# Mutating an antibody Fv against a Sphingomonas DUF6894 protein

The target is a DUF6894 family protein from Sphingomonas, possibly a single domain of it.

Target sequence: MAIFFTHIMTANGLIADPEGQHFPTLEDACAATEVSARHLVADAIRNGENRVTLEFQIEDKFGVRLAILPVDAKITGGNCIPTK

Starting Fv, numbered sequentially along each chain: VH: EVQLVQSGGGLVKPGGSLRLSCAASGITFSGRPASWVRQAPGKGLEWVSVIMRNGDTYYADSVKGRFTISRDNSKNTLYLQMNSLRAEDTAVYYCARYPTSVDDPNDPHYWGQGTLVTVSS VL: DIQMTQSPSSLSASVGDRVTITCRASQSVGEYLNWYQQKPGKAPKLLIYAAFLRMSGVPSRFSGSGSETEFTLTISSLHPDDFATYYCQQTDDNNTFTFGQGTKVEIK

Predicted structure:
């Protein structure tokens, strides 16, 4: 088991993970981050955002960045167009 | 240019003291772990001490109680205060600062050039 | 303290050879195992971080594998620049960050 810190870089700055979470391996930490990214994107879109651009950054106990998960998700489509 | 420049080495008698300095330019020590590693002539690497991001310090058993690692962020300098020196402390001492990431080509694990400490009567 | 034992202590190899160096920890260190390269008169250079993560700028012929107590550094095809001494270091125990004794790779 090892502790990993997963921070989120946004356009408005870094959202730090001060507590961390334990996983057996970095691969497990990455898998959990992928799940969290999907949830965060879904929440942002439900709250009215048409595009989400973030970067998850996984650090170890030394503060060394081991991996990143870049996210760029958007709703692609025009405005609702009324019919006659 | 990024550099870790070491100073403070030299010849000292057993029981004496030295303070090693490792001054950084182009990068900072603040917010990164930093360490001292030594290598006796013709021997392998031996970890000496580390100072963590939060300021916690750790020491090898062979130097505990005699050596003190410190970091002065205002001077961007890492120090090793060595007291009660013994002949077996004779080595080249390297300072090092942890990288910010594994994937940044511009921020490797930085090392100083090494400074020789000789403890001899 | 966690003891780190490297094997072999030295080896002779030719350019193009596959070289394998092993490092064994006296107790589990998870993935907290780094590999360093050192040439005579120079500071060490970090090659592999956390068992398998190659540092940026390190050639792809270098790879690390293993976890817990047994770790391997592999050079898939030895280059003239790779003749050096290699060290493993565990970083799991905050009270000690012990190095292995080193493996010298010499030209045959």
């Amino acid at each position: 088991m090892a502790i990993f810190f997963t921070h989120i870089m946004t356009a408005n700055g870094l959202i730090a993970d001060p507590e961390g979470q334990h996983f057996p391996t970095l691969e497990d930490a990455c898998a959990a981050t992928e799940v969290s990214a999907r949830h965060l994107v879904a929440d942002a879109i439900r709250n009215g955002e048409n595009r989400v651009t973030l970067e998850f950054q996984i650090e170890d106990k030394f503060g060394v960045r081991l991996a990143i998960l870049p996210v760029d998700a958007k709703i692609t489509g025009g405005n609702c167009i009324p019919t006659k | 240019e990024v550099q870790l420049v070491q100073s403070g080495g030299g010849l000292v008698k057993p029981g004496g003291s030295l303070r090693l300095s490792c001054a950084a330019s182009g990068i900072t020590f603040s917010g990164r772990p930093a360490s001292w590693v030594r290598q006796a002539p013709g021997k392998g690497l031996e970890w000496v001490s580390v100072i963590m991001r939060n300021g916690d310090t750790y020491y090898a058993d062979s130097v505990k109680g005699r050596f003190t690692i410190s970091r002065d962020n205002s001077k961007n300098t890492l120090y090793l205060q060595m007291n009660s020196l013994r002949a077996e402390d004779t080595a080249v001492y390297y300072c090092a600062r942890y990288p910010t990431s594994v994937d940044d080509p511009n921020d490797p694990h930085y090392w100083g050039q090494g400074t020789l400490v000789t403890v001899s009567s | 303290d966690i003891q780190m034992t490297q094997s072999p202590s030295s080896l002779s190899a030719s350019v193009g050879d596959r070289v394998t160096i092993t490092c064994r920890a006296s107790q589990s260190v998870g993935e907290y195992l780094n590999w360093y390269q050192q040439k005579p008169g120079k500071a060490p250079k970090l090659l592999i971080y956390a068992a398998f993560l190659r540092m940026s700028g390190v050639p792809s012929r270098f790879s690390g594998s293993g976890s817990e107590t047994e770790f391997t550094l592999t050079i898939s095809s030895l280059h003239p620049d790779d003749f050096a001494t290699y060290y493993c270091q565990q970083t799991d125990d905050n009270n000690t960050f012990t190095f292995g004794q080193g493996t010298k790779v010499e030209i045959k």

All structures and binding effects described here are predictions, and none has been measured.

## 1. Heavy-chain P33A + D103Y

Heavy-chain P33, in CDR-H1, packs against target F62, while D103, in CDR-H3, forms a salt bridge with target R65. The mutant is predicted to strengthen binding and becomes the running best.

A33 still touches F62. Y103 gives up the salt bridge but lies against target L66 and hydrogen-bonds to its backbone. Heavy-chain M52 and Y98 gain contacts with target K61 and V64, respectively, while light-chain Y32 leaves F62. The added packing may outweigh the lost charge pair.

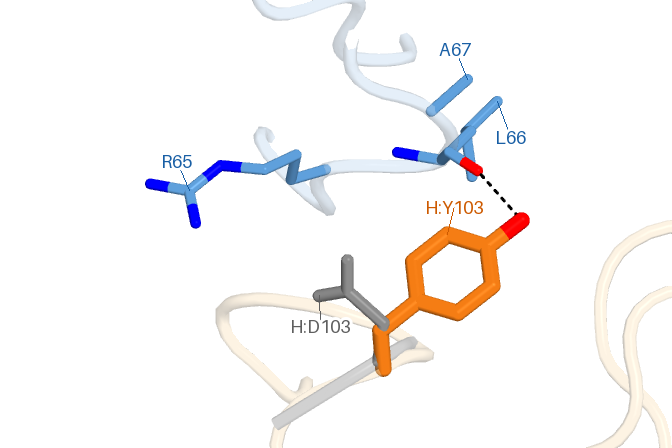
Heavy-chain D103Y beside target R65, L66 and A67, with the old side chain gray, the new one orange and the target blue. These views use one predicted model apiece and draw its polar contacts as dashes; some don't hold up in repeat predictions, and the text doesn't count them.

## 2. Heavy-chain P99D + V102D

In CDR-H3, P99 rests on target V64, and V102 touches target L66 while hydrogen-bonding to R65, backbone to backbone. Computed binding goes down sharply, and the running best stands.

No reliable complex emerges. Carboxylates are costly to strip of water and are probably poor partners for these hydrophobic side chains.

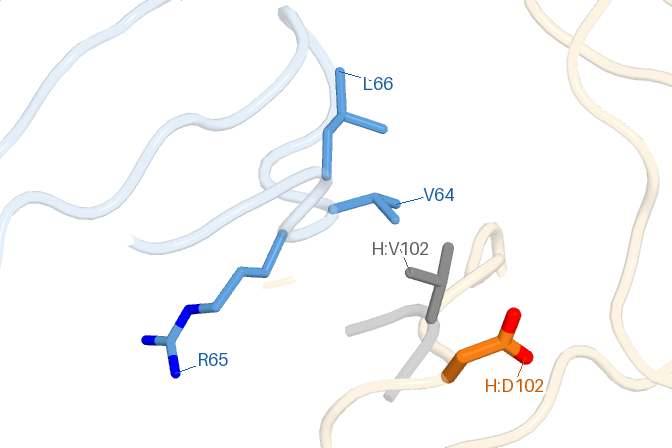
Heavy-chain V102D with target V64, R65 and L66.

## 3. Heavy-chain A33P + T100K

Heavy-chain A33 contacts target F62, and the backbone of T100, in CDR-H3, pairs with that of target R65. The result is a large predicted loss.

The mutant cannot be placed confidently on the target. Because the starting design accommodates P33, suspicion falls on K100, which could bring a positive charge near R65.

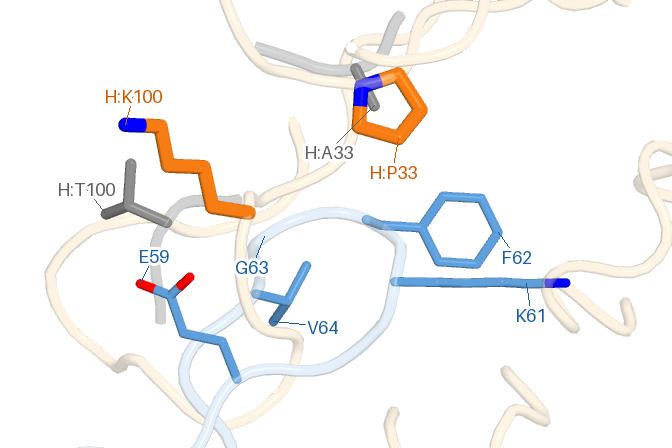
Heavy-chain T100K + A33P, laid onto the earlier design's pose, with target E59 and K61 to V64.

## 4. Light-chain L53N + T91V

Light-chain L53, in CDR-L2, touches target L26 and L66. T91, in CDR-L3, packs against target F62 and hydrogen-bonds through its backbone to K61. This mutant comes out far behind in the prediction.

V91 preserves the threonine's contacts, whereas N53 makes no lasting contact. A polar amide probably suits the target's leucines poorly, although losing the threonine hydroxyl may also matter.

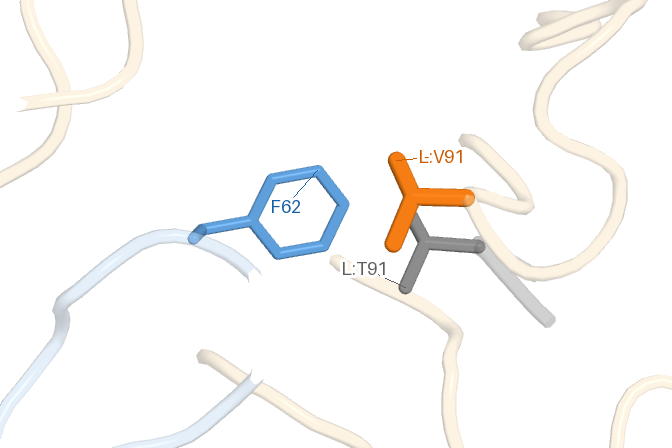
Light-chain T91V with target F62.

## 5. Heavy-chain R53L + Y98R

Heavy-chain R53, in CDR-H2, forms a salt bridge with target E59 and lies along F62 and G63. Y98, in CDR-H3, covers target F62 and V64. Together the mutations are predicted to weaken binding greatly.

The binding mode becomes uncertain. Leucine cannot pair with E59, and arginine puts charge against a nonpolar patch, so either could be responsible.

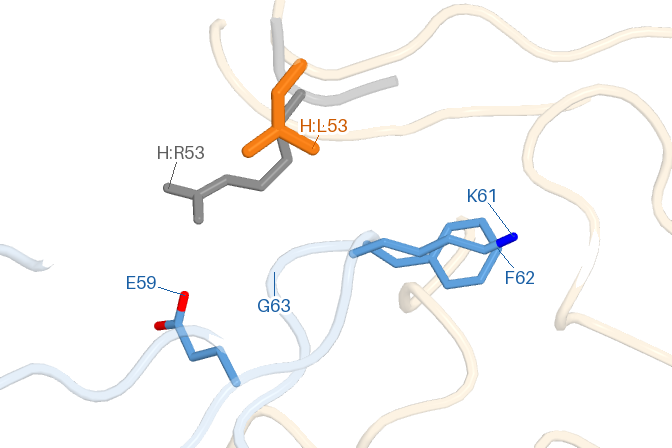
Heavy-chain R53L, laid onto the earlier design's pose, with target E59, K61, F62 and G63.

## 6. Heavy-chain P99I + light-chain Y49E

Heavy-chain P99 sits against target V64. Light-chain Y49, a framework residue, hydrogen-bonds to target D60 and packs against D60, V64 and L66. Computed binding falls steeply.

No trustworthy arrangement is found. Glutamate could be repelled by D60 and lacks the ring that covers V64 and L66, while removing the proline may loosen CDR-H3.

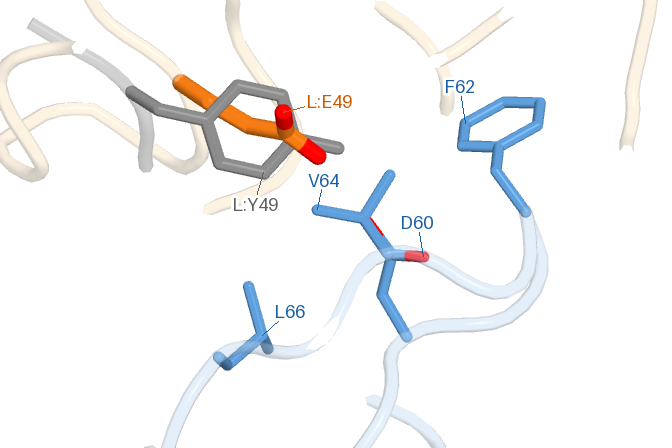
Light-chain Y49E with target D60, F62, V64 and L66.

## 7. Heavy-chain Y98L + light-chain N94D

Heavy-chain Y98 contacts target F62 and V64, and light-chain N94, in CDR-L3, hydrogen-bonds to target K61. The pair gives a predicted loss.

L98 keeps the tyrosine's partners, but D94 fails to hold K61 despite their opposite charges. Light-chain Y32 regains F62, while heavy-chain M52 loses K61 and light-chain E31 loses target T25. A looser hold on K61 may explain the decline.

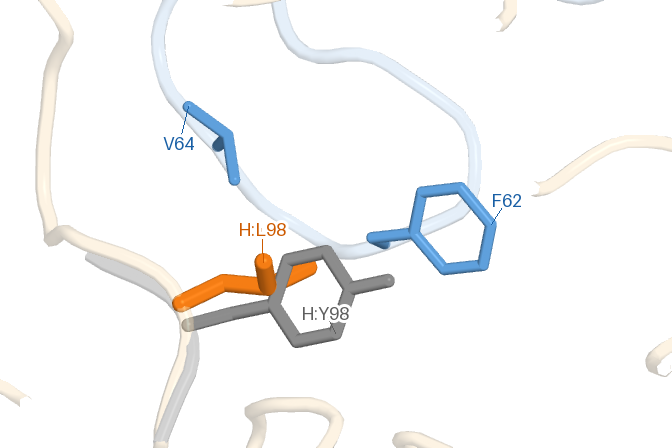
Heavy-chain Y98L with target F62 and V64.

## 8. Heavy-chain S101Y + light-chain L53W

Heavy-chain S101, in CDR-H3, touches target R65, and light-chain L53 meets target L26 and L66. The mutant trails the running best by a wide margin in the prediction.

It has no dependable docked structure. Both replacements are much bulkier, so crowding is plausible, but it cannot be assigned to either site.

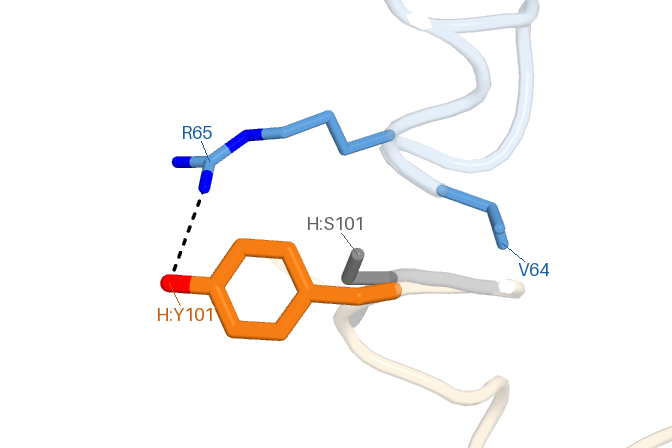
Heavy-chain S101Y with target V64 and R65.

## 9. Heavy-chain Y98A + light-chain Y49S

Both tyrosines contact target V64, with heavy-chain Y98 also reaching F62 and light-chain Y49 reaching D60 and L66. A large predicted loss follows.

The complex is too uncertain for contacts to be read. Removing both rings probably leaves the target's hydrophobic side chains poorly covered.

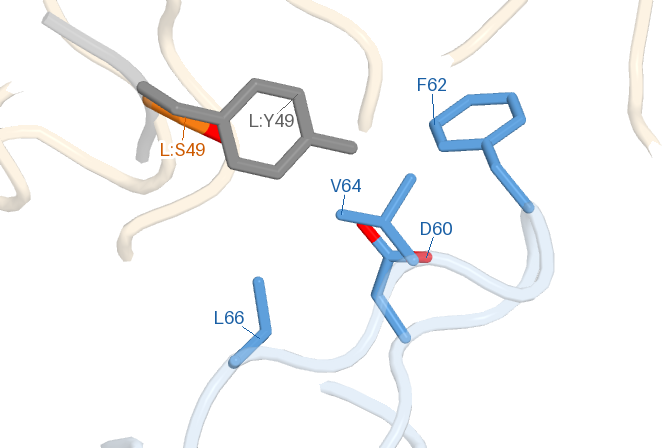
Light-chain Y49S with target D60, F62, V64 and L66.

## 10. Heavy-chain P99I + T100F

Heavy-chain P99 touches target V64, and neighboring T100 pairs with the backbone of target R65. These mutations are predicted to weaken binding severely.

No convincing complex forms. Every mutant so far that replaces P99 shares this fate, suggesting that proline shapes the loop for pairing with the target strand, though it is never changed alone.

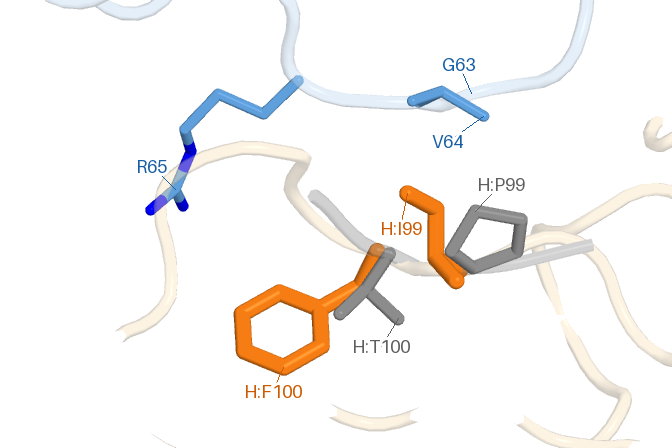
Heavy-chain T100F + P99I with target G63, V64 and R65.

## 11. Heavy-chain N54R + light-chain F97M

Heavy-chain N54, in CDR-H2, has no persistent target contact, while light-chain F97, in CDR-L3, packs against target F62. Computed binding goes up, and both mutations enter the running best.

R54 hydrogen-bonds to the backbone of target P18, and M97 maintains the contact with F62. Arginine's reach appears to extend the interface, and flexible methionine may fit the ring better. Their contributions cannot be separated.

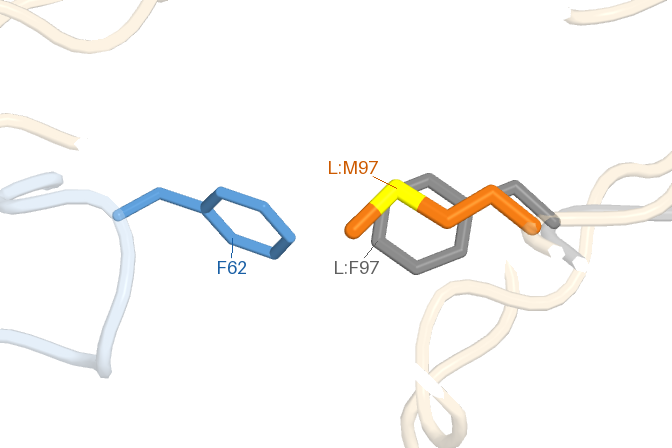
Light-chain F97M with target F62.

## 12. Heavy-chain T100H + light-chain T91I

Both threonines hydrogen-bond through their backbones, heavy-chain T100 to target R65 and light-chain T91 to target K61. T91 also touches F62. The mutant comes out behind in the prediction.

H100 and I91 retain these interactions, but light-chain Y32 loses its packing against K61. The larger side chains may disturb their neighbors, although the contacts explain little.

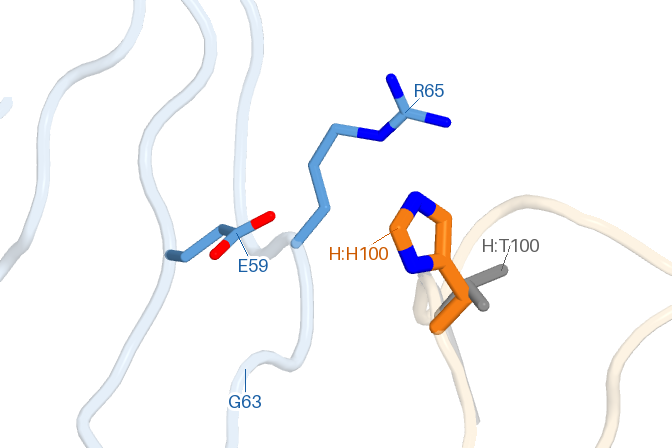
Heavy-chain T100H with target E59, G63 and R65.

## 13. Light-chain Y32E + D92G

Light-chain Y32, in CDR-L1, packs against target A2 and K61, and the backbone of D92, in CDR-L3, hydrogen-bonds to K61. The outcome is a predicted gain, so the pair is carried into the running best.

E32 still touches A2 and forms a salt bridge with K61. G92 only grazes that lysine, while light-chain N94 now packs against it. A well-placed carboxylate probably helps, and glycine may let the loop adjust.

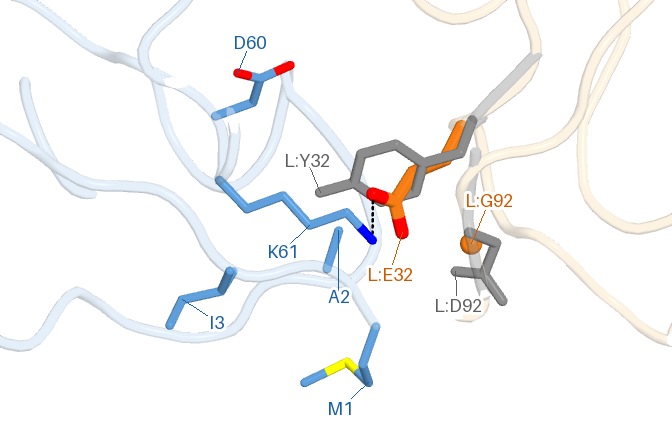
Light-chain Y32E + D92G with target M1, A2, I3, D60 and K61.

## 14. Heavy-chain T100H + V102L

Heavy-chain T100 and V102 both pair with the backbone of target R65, and V102 also contacts L66. Computed binding goes down.

H100 keeps its hydrogen bond. L102 touches target V64 and L66 but loses its backbone bond to R65, suggesting that extra packing does not repay weaker strand pairing. Histidine, also present in mutant 12, may share the cost.

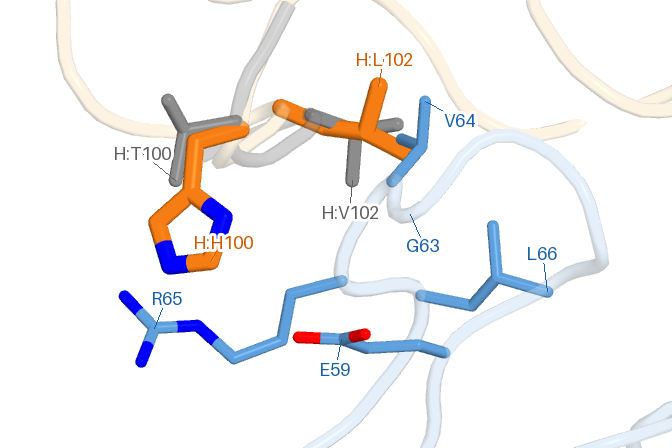
Heavy-chain T100H + V102L with target E59 and G63 to L66.

## 15. Light-chain T96R + M97I

In CDR-L3, T96 makes no steady contact with the target, and M97 lies against target F62. Predicted binding is essentially unchanged, and the running best is retained.

R96 also stays unengaged, I97 only brushes F62, and heavy-chain S101 packs against target R65. Close contact at light-chain position 97 may therefore be dispensable.

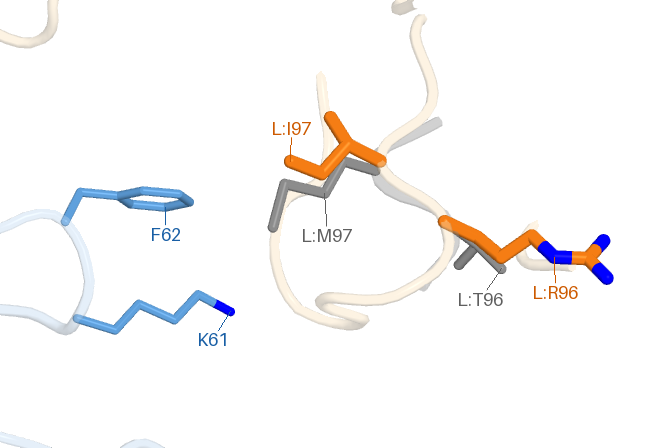
Light-chain M97I + T96R with target K61 and F62.

## 16. Light-chain E31P + Y49F

Light-chain E31, in CDR-L1, touches target T25 and hydrogen-bonds to the backbone of L26. Y49 hydrogen-bonds to target D60 and packs against D60, V64 and L66. The mutant is predicted to weaken binding.

P31 touches target A2 instead, and F49 keeps the packing but lacks the hydroxyl that bonded to D60. The missing hydrogen bonds are the likely cause.

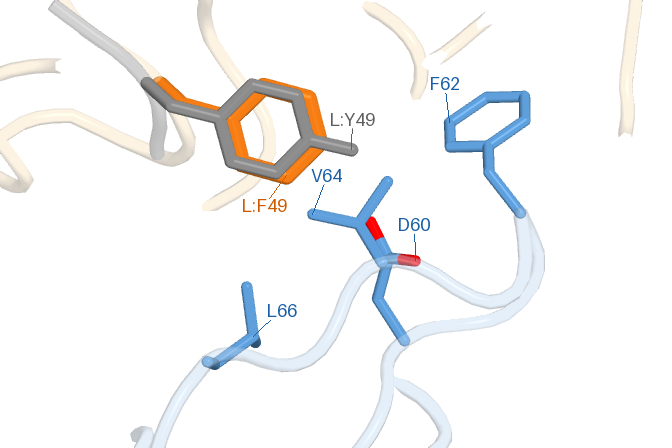
Light-chain Y49F with target D60, F62, V64 and L66.

## 17. Heavy-chain S101W + Y103T

In the running best, heavy-chain S101 only skims target V64 and R65, and Y103 hydrogen-bonds to the backbone of target L66. This combination comes out behind in the prediction.

W101 packs against target R65 and I68, so a large ring can fit here. However, T103 disengages and heavy-chain V102 loses its backbone bond to R65. As in mutant 14, new packing apparently fails to compensate for lost hydrogen bonding along the strand.

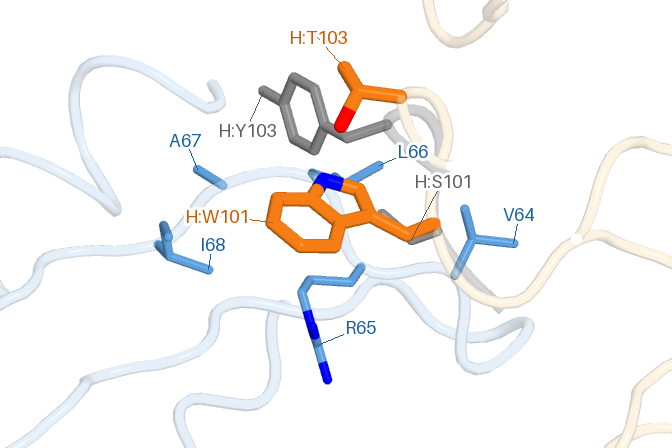
Heavy-chain S101W + Y103T with target V64 to I68.

## What the predictions favor

The overall best is mutant 13, which carries heavy-chain P33A + N54R + D103Y and light-chain Y32E + D92G + F97M. Its interface is modelled with confidence, and it is predicted to bind far better than the starting design.

Final sequence: VH: EVQLVQSGGGLVKPGGSLRLSCAASGITFSGRAASWVRQAPGKGLEWVSVIMRRGDTYYADSVKGRFTISRDNSKNTLYLQMNSLRAEDTAVYYCARYPTSVYDPNDPHYWGQGTLVTVSS VL: DIQMTQSPSSLSASVGDRVTITCRASQSVGEELNWYQQKPGKAPKLLIYAAFLRMSGVPSRFSGSGSETEFTLTISSLHPDDFATYYCQQTGDNNTMTFGQGTKVEIK

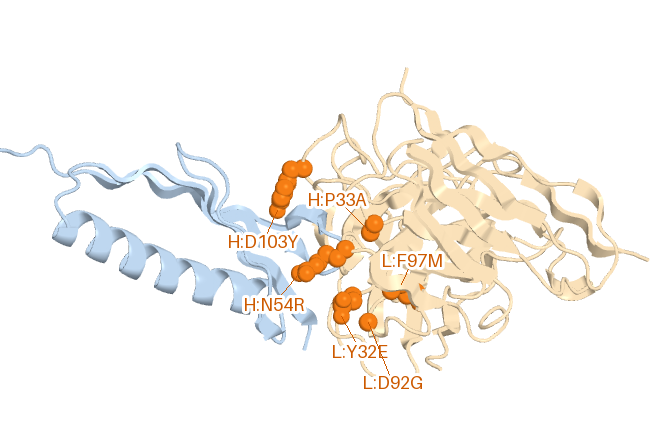
The final complex, with the target pale blue, the binder pale orange and side chains that differ from the start as orange spheres.

The interface centers on target E59 to L66, where K61 and F62 form a loop between strands. Because the mutations come in pairs, preferences at single positions remain inferences.

The predictions favor nonpolar cover for target F62, V64 and L66. Heavy-chain A33, M52 and Y98 and light-chain T91 and M97 surround F62, while heavy-chain P99 and V102 and light-chain Y49 and L53 continue along the strand. They also favor backbone pairing with target R65 through compact heavy-chain T100 and V102, with Y103 reaching the L66 backbone. A salt bridge to R65 appears optional.

Around this core, the favored polar partners are heavy-chain R53 for target E59, the light-chain Y49 hydroxyl for D60, and light-chain E32 and N94 for K61. Heavy-chain R54 and light-chain E31 secure the backbone at target P18 and L26, respectively.

The predictions argue against placing charge on the hydrophobic patch, shrinking heavy-chain Y98 or light-chain Y49, replacing heavy-chain P99 or light-chain L53, and adding bulk to CDR-H3 at the expense of its backbone hydrogen bonds.